The target was the SagC family bacteriocin biosynthesis cyclodehydratase from Lactobacillus crispatus.

Target sequence: MFVSLFKQLIQNQEIKVSEDDEEYSDFKKLVQLGFLGIRNKNKKVALIVEESAKNFFENYLKDENICVSSLDEFITQDTLNILIEEKNNTKLNKIVQNYKNKYKDVDLIFVCSLYYENYLKGINKLTKLISIPYNIGFYDNNNIFATRIIHGETGCYQCLENQILQKFDGYIEDYVSEMDSEKQVFDIKNYGVLISIIKSEIEELNLYSDTELRGNVLHFYLPTYEYNFDKNRIQSDCSVCSTINNILFKEQNMKACNILAEVLGNDKYQE

Starting minibinder sequence: SLKEALAVIFSALFSYLENGGEFFDIEFSLKLEDGDEVQANFYRAEKRRDAFMAVFRDFAKNNGLSEEDFR

A model of the two together, with the target as the first chain:
Amino acid sequence: MFVSLFKQLIQNQEIKVSEDDEEYSDFKKLVQLGFLGIRNKNKKVALIVEESAKNFFENYLKDENICVSSLDEFITQDTLNILIEEKNNTKLNKIVQNYKNKYKDVDLIFVCSLYYENYLKGINKLTKLISIPYNIGFYDNNNIFATRIIHGETGCYQCLENQILQKFDGYIEDYVSEMDSEKQVFDIKNYGVLISIIKSEIEELNLYSDTELRGNVLHFYLPTYEYNFDKNRIQSDCSVCSTINNILFKEQNMKACNILAEVLGNDKYQE
Amino acid sequence: SLKEALAVIFSALFSYLENGGEFFDIEFSLKLEDGDEVQANFYRAEKRRDAFMAVFRDFAKNNGLSEEDFR
């Protein structure tokens, strides 16, 4: 009865929300806990796919807020090599700042076959350095994987790859030994499933800034319709996450390094 | 007002939970001042029932209401 009167009063109305409202904390809790979603019609998405899939994604999604590009448009081989080597220099720092500035307010999503494993490894290191969450969708021989990665909170791509290798024993060596440029063909079957998953993920990210893929891996095996949805945990043997597992140690060292950088920057680098 | 909007939102989510997770005839059309659409996530309210009910009970209490006022 009471609620029926409120429904009539609120339908088709704009609501002003201010931090001065008594009920602002209740609104904020509903949003933070994911019970309310606020659709941001201006949110930009960077969707990076392998070249052979670019037209497929562009034609299916047809959204002005979704910028579809290829892996090679996103990152060069030279930049990948710099990232993989992890040799600290001015060149690496410039690369990091450029990507951080370009993608800081963008939902970042990568979709490809495991033929492009080296790109996924480099992207995983890049996204760690720029501290931007990202999604990946990928496939290998009718195995489809999708996950959302937040460095320091979830398993990363390397954590996931290590788990896949344990499960399939010799996966990496078999993949590398069988690689052939003539085998890289657009696979409508795998991409048809991936594009639907990615479209759903884009919509969920827009509304809630969080999704069920966060720290979970969706795995489909198409021939048997096997489905698995399980955690992508930080692995103890992950070379990428080992620096994140040292975050408390690094924070202590970063405090010391920040003090030294401030002192050295005032004397040498910042003035 | 935001109080009135939240009362409708809480009632819709609570009524959904009381009906065993099935949608029923509650319709609302809500937008923020800048035109951004607001949507309620009934599935998450079901999945996170205890967390939702804690927020809901606090809202009701702070406004001099009980769960019965939303049934």
């Amino acid at each position: 009865m009471f609620v029926s009167l409120f429904k009539q009063l609120i339908q088709n109305q704009e609501i002003k929300v201010s931090e001065d409202d008594e009920e602002y904390s209740d609104f904020k809790k509903l949003v933070q806990l994911g019970f309310l979603g606020i659709r941001n019609k201006n949110k930009k998405v960077a969707l990076i796919v392998e070249e052979s899939a670019k037209n497929f994604f562009e034609n299916y999604l047809k959204d002005e807020n979704i910028c579809v590009s290829s892996l090679d448009e996103f990152i060069t081989q030279d930049t990948l090599n710099i990232l993989i080597e992890e040799k600290n220099n001015t060149k690496l720092n410039k690369i990091v700042q450029n990507y951080k500035n370009k993608y800081k307010d963008v939902d970042l999503i990568f979709v490809c076959s495991l033929y492009y494993e080296n790109y996924l490894k480099g992207i995983n290191k890049l996204t760690k350095l720029i501290s931007i969450p990202y999604n990946i969708g990928f496939y290998d021989n009718n195995n489809i994987f999708a996950t959302r990665i937040i460095h320091g909170e979830t398993g990363c791509y390397q954590c996931l790859e290590n788990q896949i290798l344990q499960k399939f024993d010799g996966y990496i060596e078999d993949y590398v030994s069988e690689m052939d440029s003539e085998k890289q063909v657009f696979d409508i079957k795998n991409y048809g499933v991936l594009i639907s998953i990615i479209k759903s993920e884009i919509e969920e990210l827009n509304l809630y800034s969080d999704t069920e893929l966060r720290g979970n891996v969706l795995h489909f095996y198409l021939p048997t319709y096997e489905y698995n949805f399980d955690k992508n945990r930080i692995q103890s043997d992950c070379s990428v996450c080992s620096t994140i597992n040292n975050i408390l140690f690094k924070e202590q060292n970063m405090k010391a390094c920040n003090i030294l950088a401030e002192v050295l920057g005032n004397d040498k680098y910042q003035e | 007002s935001l109080k009135e909007a939240l009362a409708v939102i809480f009632s819709a989510l609570f009524s959904y939970l009381e009906n065993g997770g099935e949608f029923f005839d509650i319709e609302f059309s809500l937008k923020l001042e800048d035109g951004d659409e607001v949507q309620a996530n009934f599935y998450r309210a079901e999945k996170r029932r205890d967390a939702f009910m804690a927020v809901f009970r606090d809202f009701a209490k702070n406004n001099g209401l009980s769960e019965e006022d939303f049934r």

All structures and binding outcomes here were computed, and none was tested by experiment.

## Candidate 1: F10I

F10, in the binder's first helix, lay against target L30. Replacing it with isoleucine sharply decreased predicted affinity. I10 still reached target L30, and binder V55 joined it there, so the contacts alone did not explain the loss. The ring may have filled space that a smaller, branched side chain could not. The starting design remained the parent.

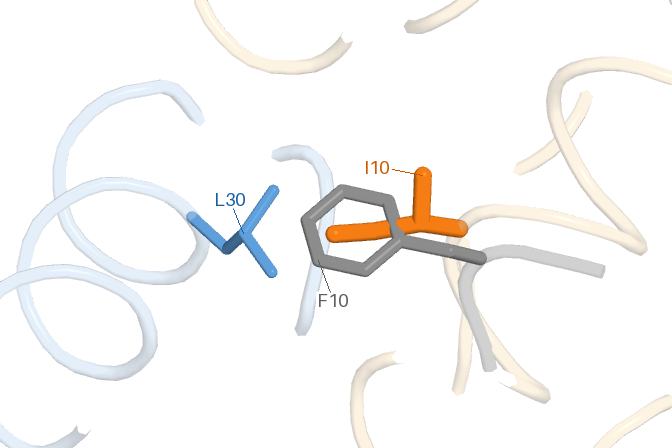
F10I beside target L30, with the old side chain in gray, the new one in orange and target residues in blue. The close-ups each come from a single predicted structure, whose polar contacts are dashed; the text follows the consensus of the predictions, so the two can differ.

## Candidate 2: K31R

K31, on the binder's first strand, formed backbone hydrogen bonds with target Q13 and I15. With arginine in its place, predicted affinity was essentially unchanged. Those bonds survived, as suits an interaction made by the main chain. The arginine's positive charge came close to that of target K41, apparently at little cost. The parent kept lysine.

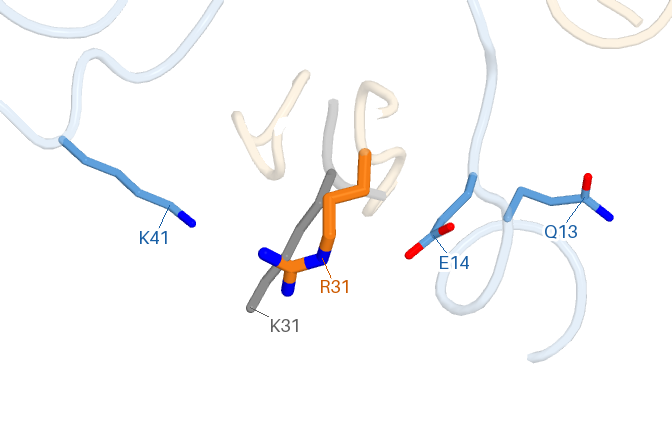
K31R with target Q13, E14 and K41.

## Candidate 3: I9W

This edit put tryptophan in place of I9, which touched target L36 from the binder's first helix. It was expected to reduce affinity and was dropped. W9 retained L36 and added target F27. Binder V38 also reached F27 and binder Q39 hydrogen-bonded to target R39, but binder K31 lost its backbone bond to target Q13. The bulky indole may have forced its neighbors to shift, costing more than the added contacts returned.

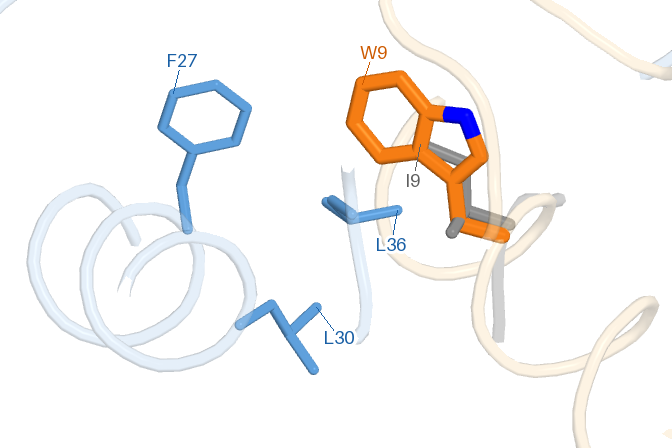
I9W with target F27, L30 and L36.

## Candidate 4: L30F

Binder L30, on the first strand, rested against target I10 and I15. Phenylalanine here left predicted affinity about level, and the parent stood. The ring kept both partners, suggesting that this greasy patch accepted either hydrophobic shape. Binder E22, D25 and F28 picked up contacts near the target's N-terminus, while binder K31 lost its bond to target Q13.

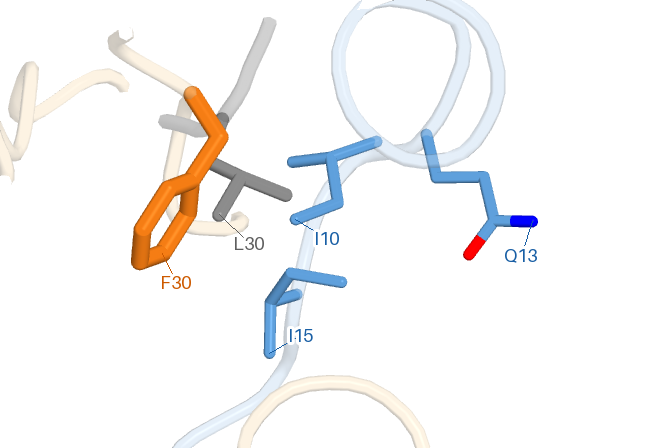
L30F with target I10, Q13 and I15.

## Candidate 5: R44K

From the binder's second helix, R44 touched target G34 and Y208, formed a salt bridge with target E204 and hydrogen-bonded to the backbone of target D210. Exchanging it for lysine made no appreciable difference to predicted affinity. K44 gave up all those interactions and lay against target F35 instead. The arginine's polar network probably contributed little net binding, perhaps because water competed for it. The edit was not retained.

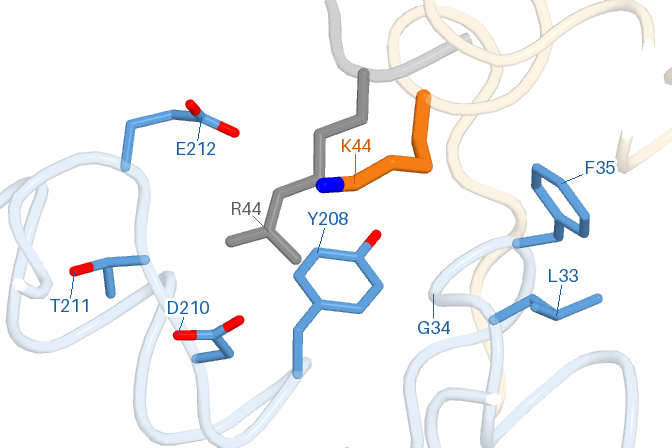
R44K with target L33, G34, F35, Y208, D210, T211 and E212.

## Candidate 6: L2M

L2, at the start of the binder's first helix, contacted target V17, D21 and E23. Predicted affinity held steady when it became methionine. M2 kept V17 and E23 but no longer touched D21. A flexible side chain of similar size seemed adequate on this partly polar surface, and the parent stayed as it was.

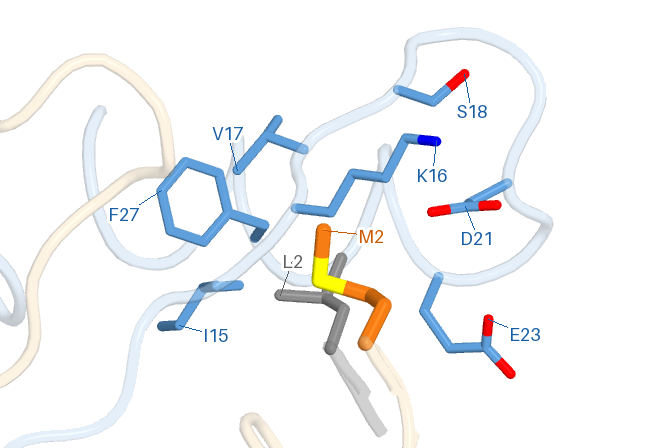
L2M with target I15, K16, V17, S18, D21, E23 and F27.

## Candidate 7: L6Q

One helical turn along, binder L6 sat against target E23 and F27. Glutamine at this position was expected to reduce affinity severely. The binder could not be placed reliably, so there were no new contacts to interpret. Most likely a polar amide was a poor substitute for leucine beside the aromatic face of F27. Leucine stayed.

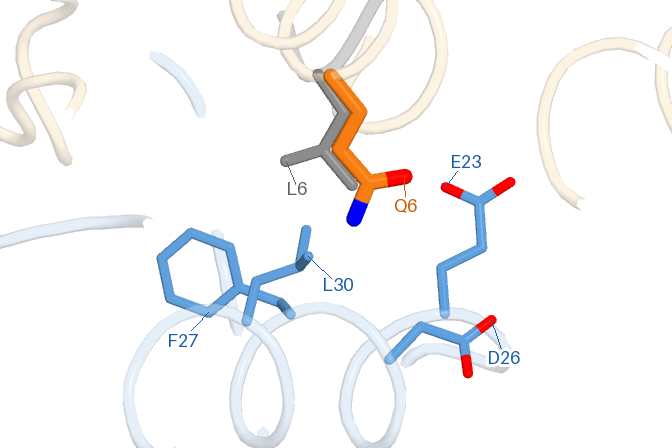
L6Q with target E23, D26, F27 and L30.

## Candidate 8: Q39R

Q39, on the binder's second strand, paired through its backbone with target G37 and touched target L207. Changing it to arginine had little effect on predicted affinity, and the edit was set aside. Both interactions persisted, although the new charge lay near the target's own R39. Binder E37 gained side-chain packing with that target arginine, while binder L30 lost target I10. One long polar residue apparently served about as well as another.

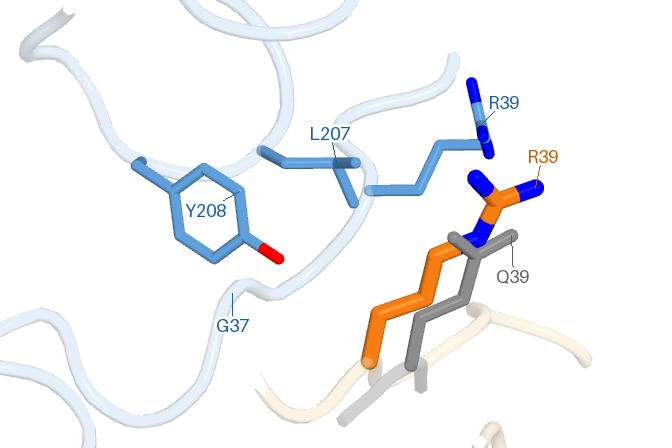
Q39R with target G37, R39, L207 and Y208.

## Candidate 9: F59L

F59, in the binder's third helix, leaned on target D26 and was replaced by leucine. Predicted affinity fell steeply, and no dependable binding arrangement emerged. The D26 contact hardly accounted for so large an effect. The ring may also have braced the binder's helices in their binding shape. The parent was kept.

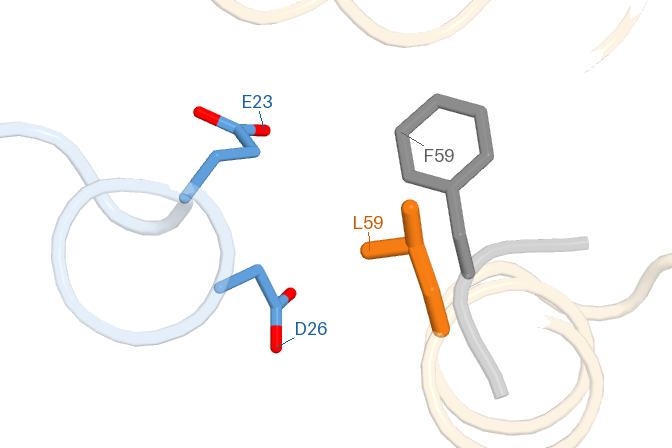
F59L with target E23 and D26.

## Candidate 10: F59Y

The same phenylalanine, beside target D26, next became tyrosine. Predicted affinity was comparable to the parent's. Y59 retained D26. Elsewhere, binder R44 moved its hydrogen bond from the backbone of target D210 to that of G34, and binder R48 lost its bond to target L33. Taken with the leucine result, this suggested that the aromatic ring mattered and a hydroxyl was merely tolerated. Phenylalanine remained.

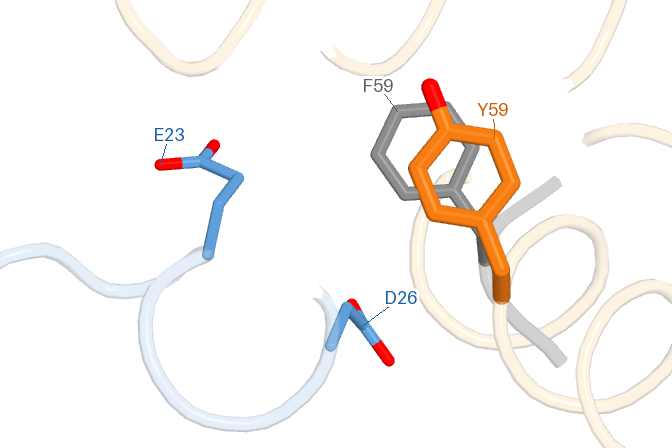
F59Y with target E23 and D26.

## Candidate 11: V38F

V38, on the binder's second strand, only grazed target L36 and G37. Substituting phenylalanine increased predicted affinity, and this candidate became the parent. F38 nestled among target F27, V31, L36 and I38, probably filling a hydrophobic hollow that valine was too short to reach.

Nearby contacts shifted too. Binder L6 gained target D26, binder F28 gained target K7, and binder L30 traded target I10 for F27. Binder R44 left target Y208, and binder K31 lost its bond to target Q13, which therefore seemed dispensable.

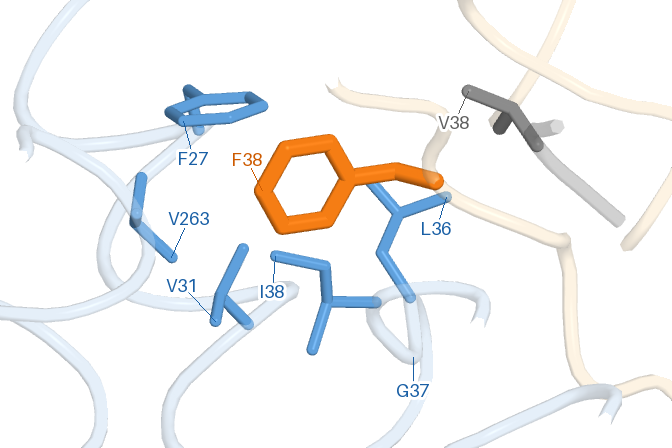
V38F with target F27, V31, L36, G37, I38 and V263.

## Candidate 12: A12W

A12, in the binder's first helix, had no consistent contact with the target. With tryptophan there, predicted affinity decreased drastically, so the V38F parent stood. W12 reached target K7, but binder F28 lost that same residue and binder L6 lost target D26. Binder L30 swung back from target F27 to I10, while binder L2 and E4 found new partners. There was probably too little room for an indole without disturbing how the helix sat.

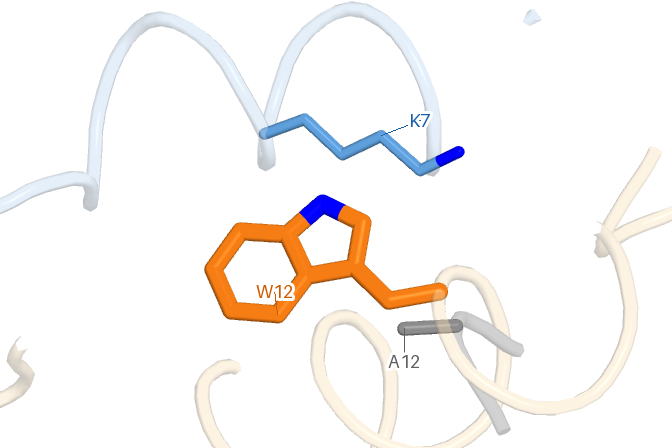
A12W with target K7.

## Candidate 13: I9A

Binder I9, in contact with target L36, was trimmed to alanine. This was expected to reduce affinity greatly, and isoleucine was retained. A9 scarcely reached L36. Binder F28, L30 and L32 lost target K7, F27 and V17, respectively, despite some new contacts elsewhere. Alanine likely left a cavity. Since tryptophan had also lowered predicted affinity in the earlier parent, the site appeared to suit a medium-sized hydrophobe.

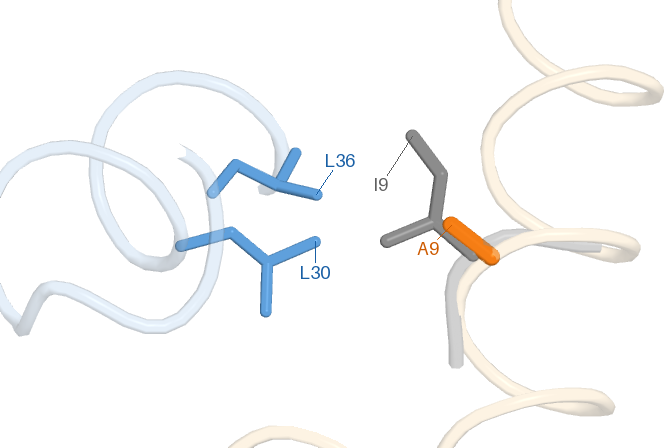
I9A with target L30 and L36.

## Candidate 14: Q39V

In the current parent, binder Q39 paired with the backbone of target G37, hydrogen-bonded to target R39 and touched target L207 and Y208. An edit to valine was expected to enhance affinity, and it was carried forward alongside V38F.

V39 kept the backbone pairing and lay against target R39 and Y208, giving up L207 and the hydrogen bond to R39. Binder I26 gained target V3, binder F28 moved from target K7 to F6 and I10, and binder E37 lost a salt bridge to target K41. Valine's β-branching favors strands, so it may have steadied the pairing while providing a compact nonpolar surface, which neither glutamine nor arginine offered.

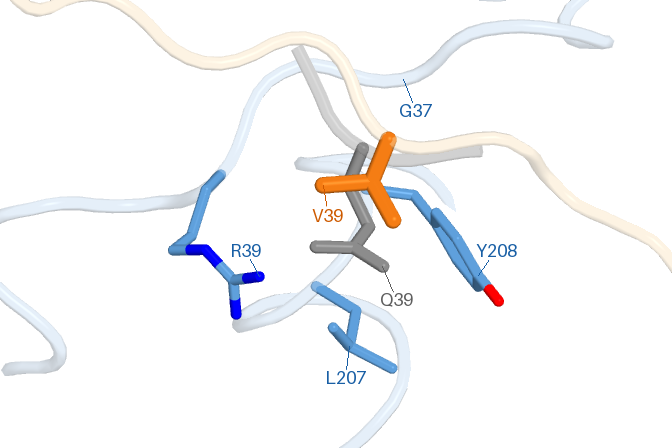
Q39V with target G37, R39, L207 and Y208.

## Candidate 15: S11A

S11, in the binder's first helix, made no lasting target contact and was changed to alanine. Predicted affinity stayed much the same. A11 likewise remained clear of the target, although binder I26 lost target V3. The hydroxyl seemed to matter little, and the edit was not adopted.

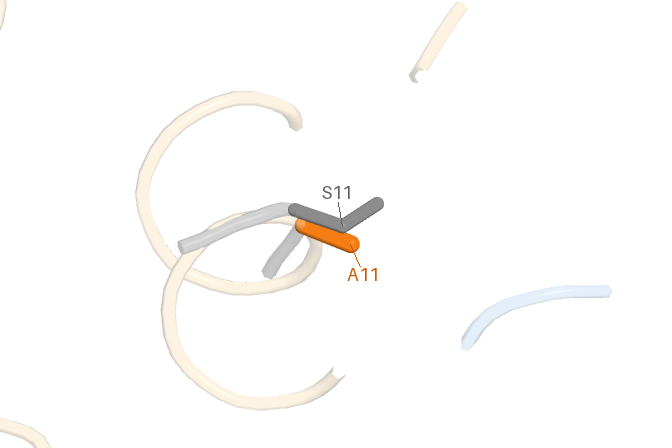
S11A, with no target residue close enough to be drawn.

## The resulting design

The best design was candidate 14, carrying V38F and Q39V. Its predicted affinity was far higher than the starting design's, and its interface was modelled with confidence.

Final sequence: SLKEALAVIFSALFSYLENGGEFFDIEFSLKLEDGDEFVANFYRAEKRRDAFMAVFRDFAKNNGLSEEDFR

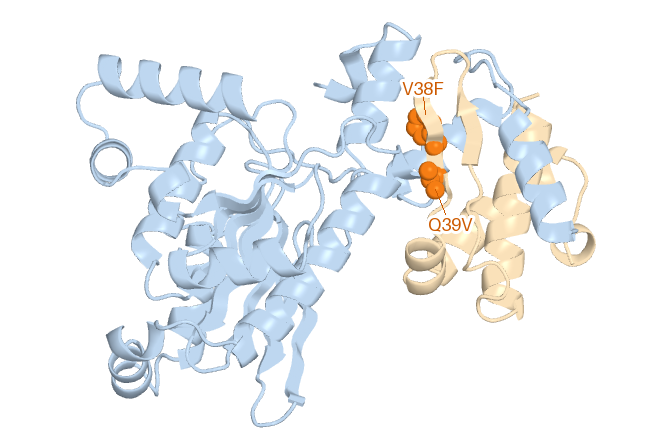
The final complex, with the target in pale blue, the binder in pale orange and the side chains changed from the start as orange spheres.

## What the target wants

The predictions favored close hydrophobic fit around target F27, L30, V31, L36 and I38. On the binder, that meant leucine at 6, a medium-sized hydrophobe such as isoleucine at 9, phenylalanine at 10 and 38, and an aromatic ring at 59, beside target D26. They also favored a compact, strand-forming valine at binder 39, against target R39 and Y208. Backbone pairing with target I15, F35, G37 and R39 framed this core in both the starting and final designs.

The substitutions tried at binder 2, 11, 30, 31 and 44 were tolerated without predicted gain. The changes to avoid were a polar residue at 6, smaller side chains at 9, 10 or 59, and tryptophan at 9 or 12. Added bulk improved predicted affinity only at 38, where a hydrophobic hollow appeared ready to receive it.